Client: My target is a tail assembly protein with this sequence: MVITIEHIRNVHFCSKGARYFCERHGLDWNEFIKNGLPEEVVLATGDHMAIEVVEAAWAAKRNKQ

The starting antibody Fv is: VH: QVQLQESGPGLVKPSQTLSLTCTVSGGSISGVVYHWSWIRQPPGKGLEWIGVIRTLGNARYSPSLKSRVSISWDTSKNQFSLKLSSVTPADTAVYYCARLVVRPGEIHFDYWGQGTMVTVSS VL: QSALTQPPSVSGTPGQSVTISCAGANNNIGAWNFVSWYQQLPGTAPKLMIYKVSTRPSGIPDRFSGSKSGNTASLTISGLQAEDEADYYCASLTFSAVWVFGTGTKLTVL

In silico complex, binder last:
Amino acid sequence: MVITIEHIRNVHFCSKGARYFCERHGLDWNEFIKNGLPEEVVLATGDHMAIEVVEAAWAAKRNKQ
Amino acid sequence: QVQLQESGPGLVKPSQTLSLTCTVSGGSISGVVYHWSWIRQPPGKGLEWIGVIRTLGNARYSPSLKSRVSISWDTSKNQFSLKLSSVTPADTAVYYCARLVVRPGEIHFDYWGQGTMVTVSS
Amino acid sequence: QSALTQPPSVSGTPGQSVTISCAGANNNIGAWNFVSWYQQLPGTAPKLMIYKVSTRPSGIPDRFSGSKSGNTASLTISGLQAEDEADYYCASLTFSAVWVFGTGTKLTVL
């Protein structure tokens, strides 16, 4: 699963949280907006929200199907 | 002491479905830190990632195989499985199962099964 | 899609150092520090040698080291020994969440 800024917004409801996540974990904000991130990279940040973001992204994908 | 072992038929006819099972011992497959992958290697060639399965049965596949592949798991048997449909001789390879570690600061394949040779031939 | 590019072969004599390169397409290797290296002895499964670019798992000799520069990772084997003769593969993730292995390098110890 490629994790996008929209997946983060769906959990946090704002862009500031998504930018803070990138700054906190040394992730390039512009690259994240452009390409997203592999779920493994998001999980490997160790951020306490990482699991919730990834699981919510999978749940949203299953609901679309 | 986690160990992985592949099992399944060594010979499959063209157009059939290749079906393999990986049995995991010494640890549970249902944890969040470990993802479970299939990787293959045609004779004399390199390693090719097939796909991965993780918690809640969420699976991701190589784009080149996505139309023909499924990975599933059975947590009660501590097993995960590969099905590859419509096989041709190009699918002849050693098939490995492997554990993918995904935790803070770490992403890598740490344990591999011994591999099982699958030949696709008439 | 794009396999990571490795030289098809490298060689050295016992006691020398050799370096195996792993070049990504796009910024896959430069974007994060999750390159791993695998040794495959003839007839056996791959074995993890290096992860996180430069970290050795327990039990891996310190003559195996890893680094990266830009979008290229490197495995260096110093103090080359006959048992180091094997195939070596790098691995990383793409931006599309696809695992890719390197094309593989056959190391010959002369």
């Amino acid at each position: 699963m490629v994790i996008t800024i929209e997946h983060i917004r769906n959990v946090h409801f704002c862009s500031k949280g998504a930018r803070y996540f990138c700054e906190r974990h040394g992730l390039d904000w512009n690259e994240f907006i452009k390409n997203g991130l592999p779920e493994e990279v998001v999980l490997a940040t160790g951020d306490h929200m990482a699991i919730e973001v990834v699981e919510a992204a999978w749940a949203a994908k299953r609901n679309k199907q | 002491q986690v160990q992985l072992q592949e099992s399944g038929p060594g010979l499959v006819k063209p157009s059939q479905t290749l079906s393999l099972t990986c049995t995991v011992s010494g640890g549970s497959i249902s944890g969040v830190v470990y993802h479970w992958s299939w990787i293959r290697q045609p004779p004399g060639k390199g390693l090719e990632w097939i796909g991965v399965i993780r918690t809640l049965g969420n699976a991701r596949y190589s784009p080149s195989l996505k139309s023909r592949v499924s990975i599933s798991w059975d947590t009660s048997k501590n097993q995960f499985s590969l099905k590859l449909s419509s096989v041709t001789p190009a699918d002849t390879a050693v098939y490995y199962c492997a554990r993918l570690v995904v935790r803070p600061g770490e992403i890598h394949f740490d344990y591999w099964g011994q591999g099982t040779m699958v030949t696709v031939s008439s | 899609q794009s396999a990571l590019t490795q030289p098809p072969s490298v060689s050295g004599t016992p006691g020398q150092s050799v370096t195996i390169s792993c070049a990504g397409a796009n910024n896959n290797i430069g974007a994060w520090n999750f390159v791993s290296w695998y040794q495959q002895l003839p007839g056996t499964a791959p074995k993890l040698m290096i992860y996180k670019v430069s970290t050795r798992p327990s039990g891996i000799p310190d003559r195996f080291s890893g680094s990266k520069s830009g979008n290229t990772a490197s495995l260096t084997i110093s103090g080359l020994q006959a048992e180091d003769e094997a195939d070596y593969y790098c691995a990383s993730l793409t931006f599309s969440a696809v695992w890719v292995f390197g094309t593989g390098t056959k190391l010959t110890v002369l």

What does the site look like?

Consultant: The structures are computed, so every effect on binding here is a prediction rather than a measurement. Numbering runs sequentially along each chain, without an antibody scheme.

The site is largely helical. Target Glu39, Glu40 and Glu55 supply negative charge, beside a nonpolar patch of Leu37, Pro38, Val41, Leu43 and Ala44. In CDR-H2, VH Arg54 and Arg60 form salt bridges with those glutamates. In CDR-H3, VH Val102 and Ile107 rest against the helix carrying target Glu40, while VL Trp32, Leu93 and Ala97 gather around target Pro38.

Client: Does binding get worse or better with VH Ile107Phe and VL Phe95Asp?

Consultant: Far worse, the predictions say. In the starting design, VH Ile107 sits against target Glu40, Val41 and Ala44, and VL Phe95 against target Glu31 and Asn35. The mutant cannot be placed reliably, so crowding by the new ring and repulsion between the aspartate and Glu31 are only possibilities. The starting design remains the current lead.

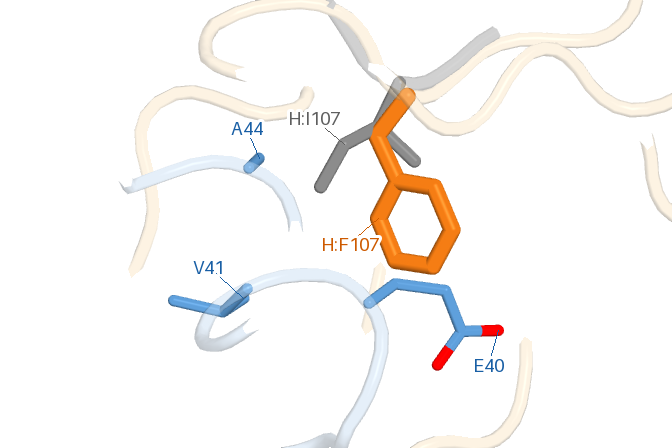
VH Ile107Phe, overlaid on the earlier pose, with the old side chain gray, the new one orange, and target Glu40, Val41 and Ala44 blue. Here and below, any dashes link polar atoms that lie close in one sampled model; the description keeps to bonds found in a majority of the models.

Client: Evaluate the effect of VH Leu56Glu and VH Arg103Val on affinity.

Consultant: Predicted affinity decreases sharply. VH Leu56 only grazes target Glu55 and Arg62, and the glutamate grazes target Trp58 and Lys61. VH position 103 trades a faint contact with target Ala44 for one with Leu43. The damage may be indirect: VH Asn58 loses its hydrogen bond to target Arg62, and VH Pro104 loses contact with target Gly46.

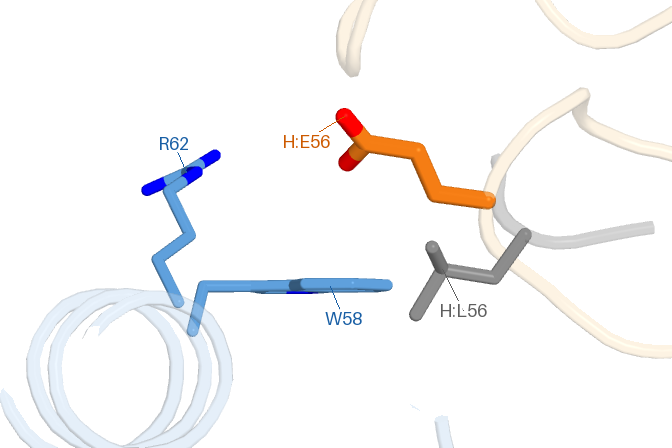
VH Leu56Glu near target Trp58 and Arg62, with the old binder overlaid on the new pose.

Client: Before I order VH Pro104His with VL Phe34Ser, does the pair hurt binding?

Consultant: No, it is predicted to help. VH Pro104 lies against target Gly46, whereas the histidine makes a backbone-to-backbone hydrogen bond with target Ala44. Replacing proline frees the backbone and restores its amide hydrogen, which may allow this. VL Phe34 covers target Val41 and Ala44, while the serine has no stable contact. Elsewhere, VH Arg54 gains packing against target Leu43, and VH Arg60 against target Glu39 and Trp58. Neither mutation can be credited alone, and both enter the current lead.

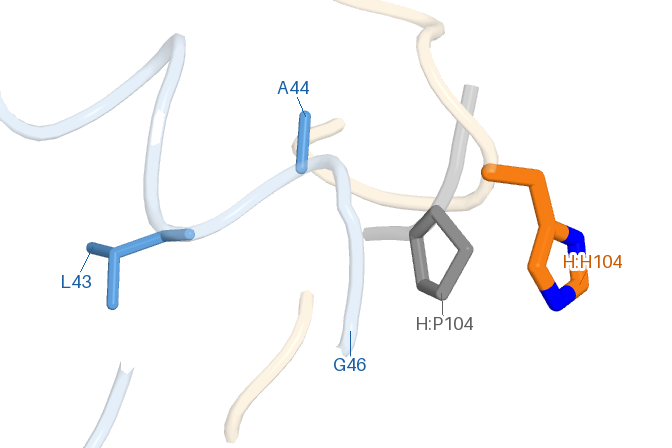
VH Pro104His with target Leu43, Ala44 and Gly46.

Client: Does the mutant with VH Val102Ile and VL Phe95Ser retain less affinity than the current lead?

Consultant: Yes, it is expected to retain less. The isoleucine meets the same target residues as the valine, Glu40, Leu43 and Ala44, so its extra carbon finds no new partner. The serine gives up the ring's contacts with target Glu31 and Asn35 and merely brushes Val2 and Pro38. Packing also disappears between VH Arg54 and target Leu43, and between VH Arg60 and target Glu39.

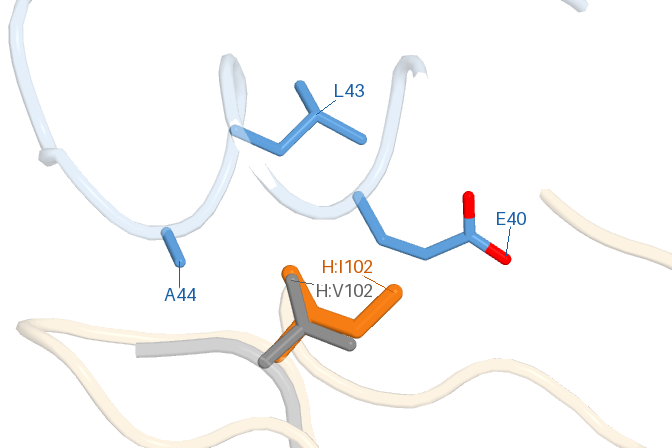
VH Val102Ile with target Glu40, Leu43 and Ala44.

Client: Do VH Arg54Ile and VH Arg103Gly leave the target bound more firmly?

Consultant: No, much less firmly, as modelled. VH Arg54 pairs with target Glu39 and Glu55 and leans on Leu43, while isoleucine offers only contact with target Trp58. VH position 103 stays marginal as glycine. VH Arg60 also stops packing against target Glu39, and VL Phe95 against target Asn35. Losing two salt bridges seems the likeliest cost.

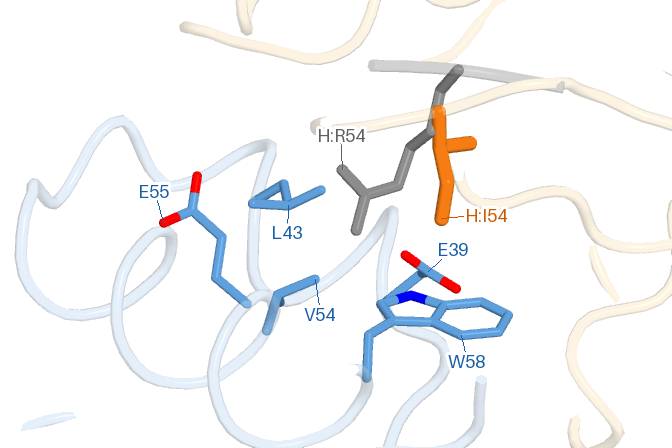
VH Arg54Ile with target Glu39, Leu43, Val54, Glu55 and Trp58.

Client: Do VH His35Tyr and VL Leu93Tyr reduce affinity?

Consultant: Yes, they greatly reduce computed affinity. VH His35, in CDR-H1, lies just within reach of target Glu40 and Leu43, and VL Leu93 fits against target Pro38 and Glu40. No dependable arrangement emerges for the mutant. There may be too little room around Glu40 for these larger side chains.

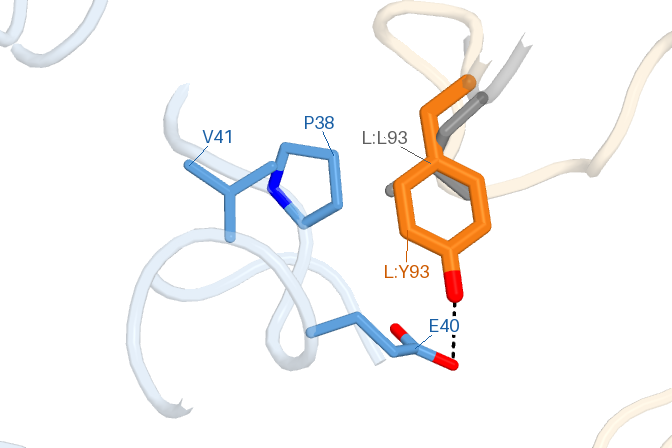
VL Leu93Tyr with target Pro38, Glu40 and Val41.

Client: Is binding worse or better with VH Arg54Tyr and VH Arg60Pro?

Consultant: Much worse, by prediction. These arginines supply the salt bridges to target Glu39, Glu40 and Glu55, and neither replacement is charged. Proline could also distort the CDR-H2 backbone. The mutant's position on the target is uncertain, so its new contacts are unknown.

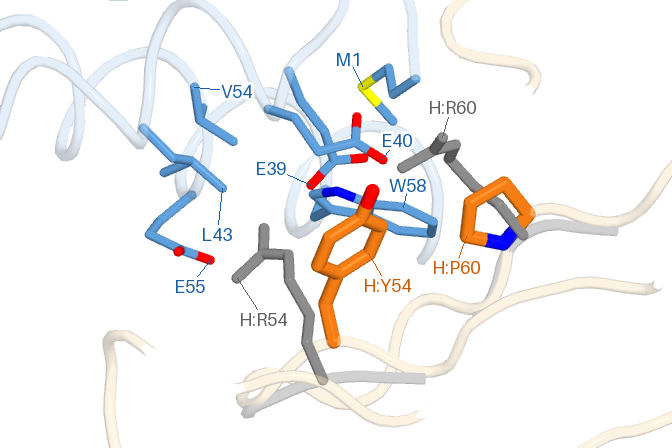
VH Arg54Tyr and Arg60Pro, overlaid on the earlier pose, with target residues including Glu39, Glu40, Glu55 and Trp58.

Client: How do VH Arg54Asn and VH Asn58Ile affect affinity?

Consultant: Modelled affinity decreases. VH Asn54 makes a hydrogen bond to target Glu39, probably a poor substitute for the arginine's salt bridges. VH Ile58 still touches target Trp58, but its nonpolar side chain cannot reproduce the asparagine's hydrogen bond to target Arg62. VH Leu56 gains contact with target Glu55, while VH Arg60 loses its packing against target Glu39.

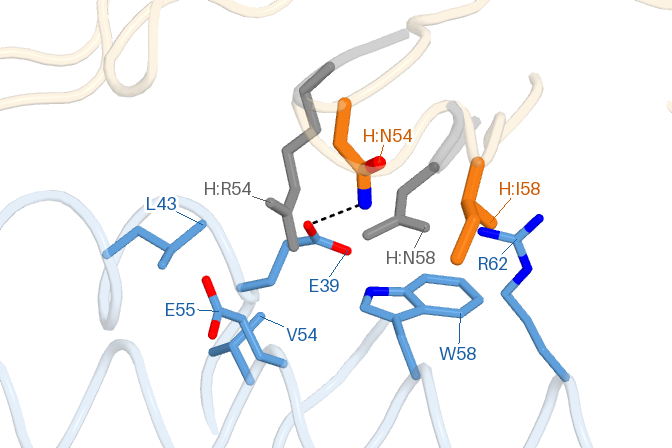
VH Arg54Asn and Asn58Ile with target residues including Glu39, Glu55, Trp58 and Arg62.

Client: Before VH Arg54Tyr with VL Phe95Tyr goes on the order sheet, does it hurt binding?

Consultant: Yes, predicted binding suffers. VH Tyr54 hydrogen-bonds to target Glu39 and Trp58 and rests against Glu39 and Leu43. VL Tyr95 keeps the ring's contacts with target Glu31 and Asn35 and adds a hydrogen bond to Glu31. These neutral bonds apparently do not repay the loss of the arginine's charge.

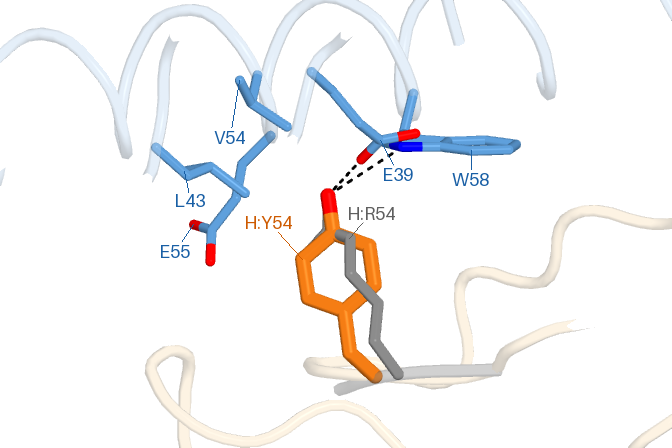
VH Arg54Tyr with target Glu39, Leu43, Val54, Glu55 and Trp58.

Client: Does the mutant with VH Gly105Tyr and VL Phe95Asn retain less affinity than the current lead?

Consultant: No, it is predicted to hold more. VH Tyr105 keeps glycine's backbone hydrogen bond to target Ala44, lays its ring against target His25 and Thr45, and hydrogen-bonds to His25. VL Asn95 only skims target Val2, Glu31, Asn35 and Pro38, giving up the phenylalanine's closer fit. The tyrosine's added reach plausibly explains the gain, though the pair cannot be separated. Both mutations join the current lead.

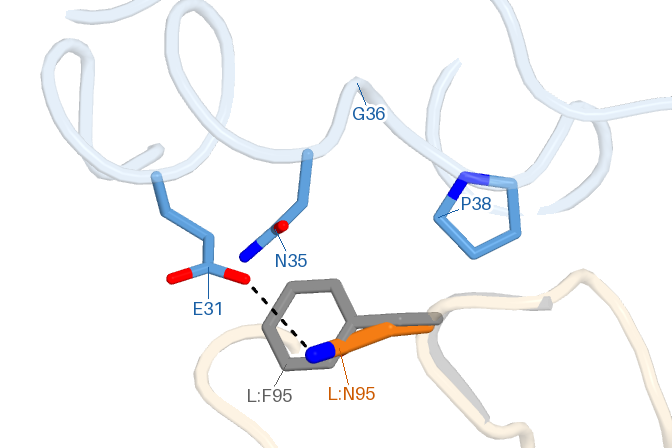
VL Phe95Asn with target Glu31, Asn35, Gly36 and Pro38.

Client: Is the target held more firmly with VH Arg54Thr and VH Tyr105Pro?

Consultant: No, far less firmly in the prediction, with no trustworthy placement of the mutant. Threonine lacks the length and charge to bridge target Glu39 and Glu55. Proline removes the aromatic ring that meets target His25 and Thr45, and might disturb the backbone bond to target Ala44.

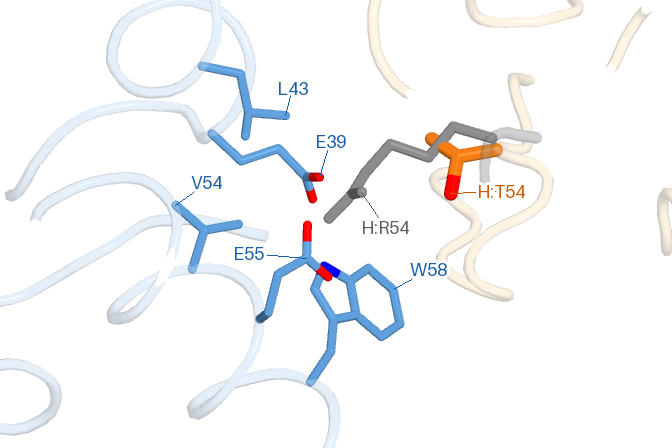
VH Arg54Thr, overlaid on the earlier pose, with target Glu39, Leu43, Val54, Glu55 and Trp58.

Client: Does VH Arg54Ile with VL Trp32Tyr reduce affinity?

Consultant: Yes, it reduces expected affinity. In CDR-L1, the tyrosine preserves tryptophan's contacts with target Leu37, Pro38 and Val41. The isoleucine again exchanges the salt bridges for contact with target Trp58, and VH Arg60 loses packing against target Glu39. That points toward the VH mutation, without proving the smaller VL ring harmless.

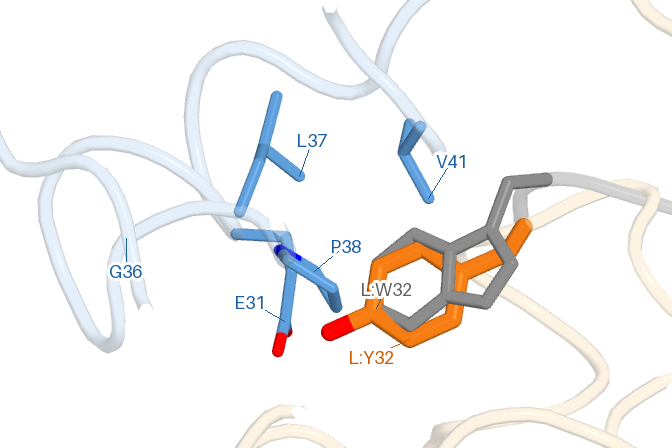
VL Trp32Tyr with target Glu31, Gly36, Leu37, Pro38 and Val41.

Client: Does binding get worse or better with VH Arg103Met and VL Thr94Trp?

Consultant: Worse, as computed. Before and after, VH position 103 scarcely reaches target Ala44, and VL position 94 scarcely reaches target Pro38, so their own contacts do not explain it. VH Arg60 loses packing against target Glu39 and Trp58, suggesting an indirect shift.

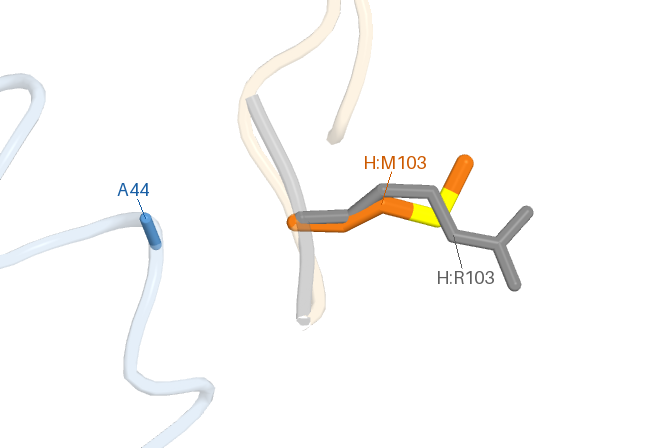
VH Arg103Met with target Ala44.

Client: Evaluate VH Val102Ala together with VH Ile107Phe.

Consultant: Predicted affinity falls steeply. VH Val102 touches target Glu40, Leu43 and Ala44, but the shorter alanine reaches only Glu40. Phenylalanine meets the same target residues as VH Ile107: Glu40, Val41 and Ala44. The alanine probably leaves nonpolar surface uncovered. The ring may fit poorly too, since both mutants containing it fare badly, although it never appears alone.

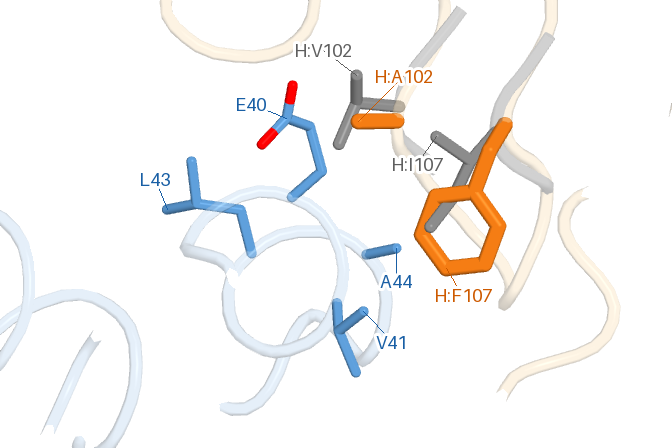
VH Ile107Phe and Val102Ala with target Glu40, Val41, Leu43 and Ala44.

Client: Before I order VH Asn58Ile with VL Ala97Asn, does that hurt binding?

Consultant: Yes, binding is expected to suffer. VL Asn97 keeps alanine's contacts with target Met1 and Pro38 and adds a hydrogen bond to the Met1 backbone. VH Ile58 stays against target Trp58 but drops the bond to target Arg62, which the VH Leu56 backbone picks up. Perhaps more costly, VH Arg60 loses its salt bridge and packing with target Glu39, and VL Trp99 its hydrogen bond to target Glu40.

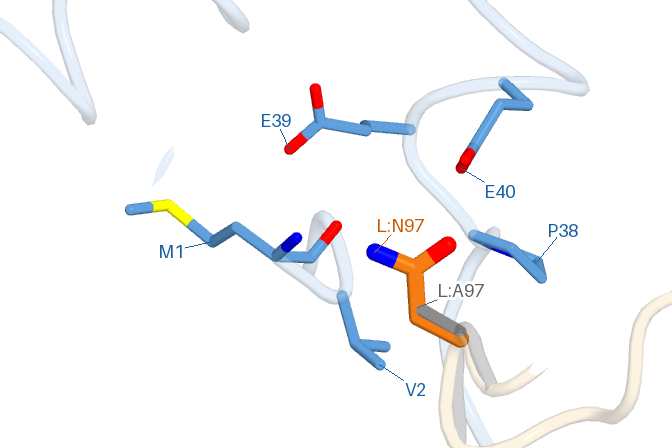
VL Ala97Asn with target Met1, Val2, Pro38, Glu39 and Glu40.

Client: Does the mutant with VH His35Ile and VH Leu100Phe retain less affinity?

Consultant: Yes, far less, according to the modelling. VH position 35 stays at the fringe of target Glu40 and Leu43. VH Phe100 presses against Glu40, which the leucine hardly reaches. Meanwhile target Glu39 loses its salt bridge with VH Arg54 and its packing with VH Arg60. Added bulk may be displacing this charged network.

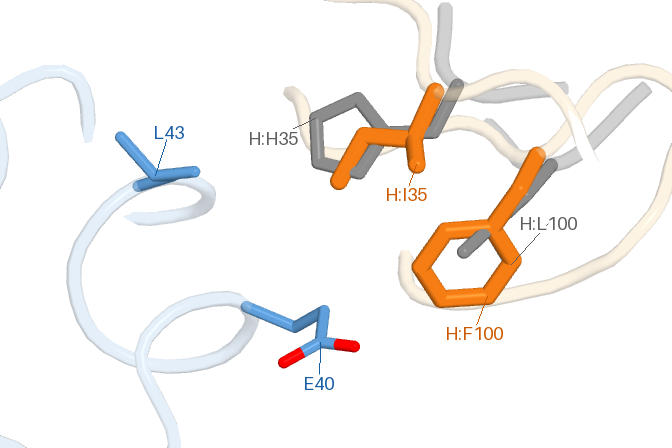
VH His35Ile and Leu100Phe with target Glu40 and Leu43.

Client: Do VH Arg54Met and VH Asn58Phe hold the target more firmly than the current lead does?

Consultant: No, the predicted hold is much weaker. Methionine lies along target Glu39 and Glu40 but cannot form arginine's salt bridges. Phenylalanine keeps contact with target Trp58 without the hydrogen bond to Arg62. VH Leu56 gains packing against target Glu55, while VH Arg60 loses it against target Glu39 and Trp58. Nonpolar contact seems unable to replace the polar pairing here.

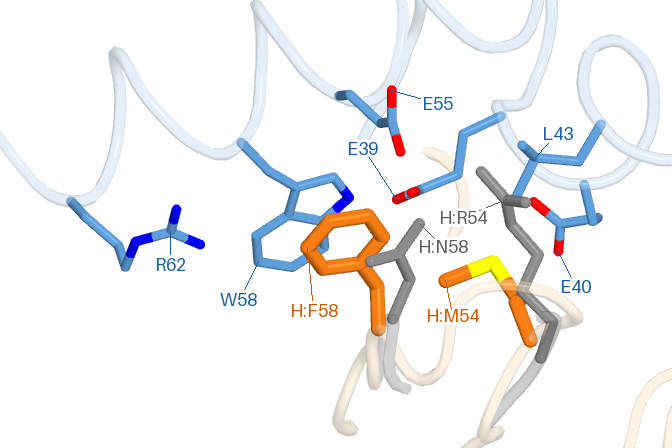
VH Arg54Met and Asn58Phe near target Glu39, Glu40, Leu43, Glu55, Trp58 and Arg62, with the old binder overlaid on the new pose.

Client: Do VH Arg54Tyr and VL Ala97Ile reduce affinity?

Consultant: Yes, computed affinity drops greatly, and the mutant has no convincing bound position. Tyrosine removes the charge facing target Glu39 and Glu55. Isoleucine may be too bulky where VL Ala97 nestles against target Met1 and Pro38, but no new contacts are available to confirm that.

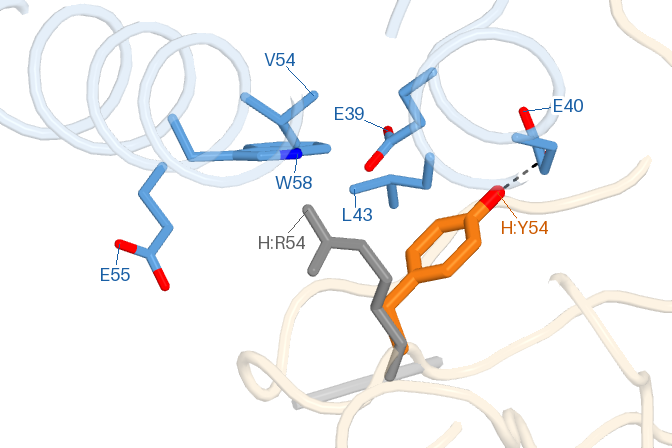
VH Arg54Tyr with target Glu39, Glu40, Leu43, Val54, Glu55 and Trp58.

Client: Which design comes out best overall?

Consultant: The one carrying VH Pro104His, VH Gly105Tyr, VL Phe34Ser and VL Phe95Asn. It is predicted to bind far better than the start, with a confidently modelled interface. Its sequence is: VH: QVQLQESGPGLVKPSQTLSLTCTVSGGSISGVVYHWSWIRQPPGKGLEWIGVIRTLGNARYSPSLKSRVSISWDTSKNQFSLKLSSVTPADTAVYYCARLVVRHYEIHFDYWGQGTMVTVSS VL: QSALTQPPSVSGTPGQSVTISCAGANNNIGAWNSVSWYQQLPGTAPKLMIYKVSTRPSGIPDRFSGSKSGNTASLTISGLQAEDEADYYCASLTNSAVWVFGTGTKLTVL

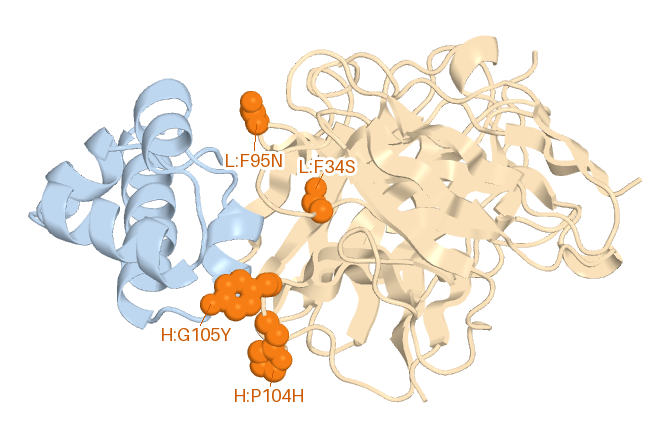
The whole final complex, with the target pale blue, the binder pale orange, and side chains that differ from the start as orange spheres.

Client: What does this target want from a binder?

Consultant: The predictions favor arginines at VH 54 and 60, facing target Glu39, Glu40 and Glu55. Every mutant lacking VH Arg54 fares worse, though each carries a second mutation. Hydrogen bonds from VH Asn58 to target Arg62 and from VL Trp99 to target Glu40 complete this polar region.

On the nonpolar patch, they favor moderate aliphatic side chains at VH Val102, VH Ile107 and VL Leu93, a small one at VL Ala97, and the aromatic VL Trp32. In CDR-H3, VH His104 and Tyr105 bond through their backbones to target Ala44, and the tyrosine extends to target His25 and Thr45. Alongside those changes, VL 34 and 95 can be small and polar.

The predictions argue against trading salt bridges for neutral contacts, shrinking VH Val102, or crowding target Glu40 with new aromatic rings. Even peripheral mutations deserve a check for whether they loosen the two arginines.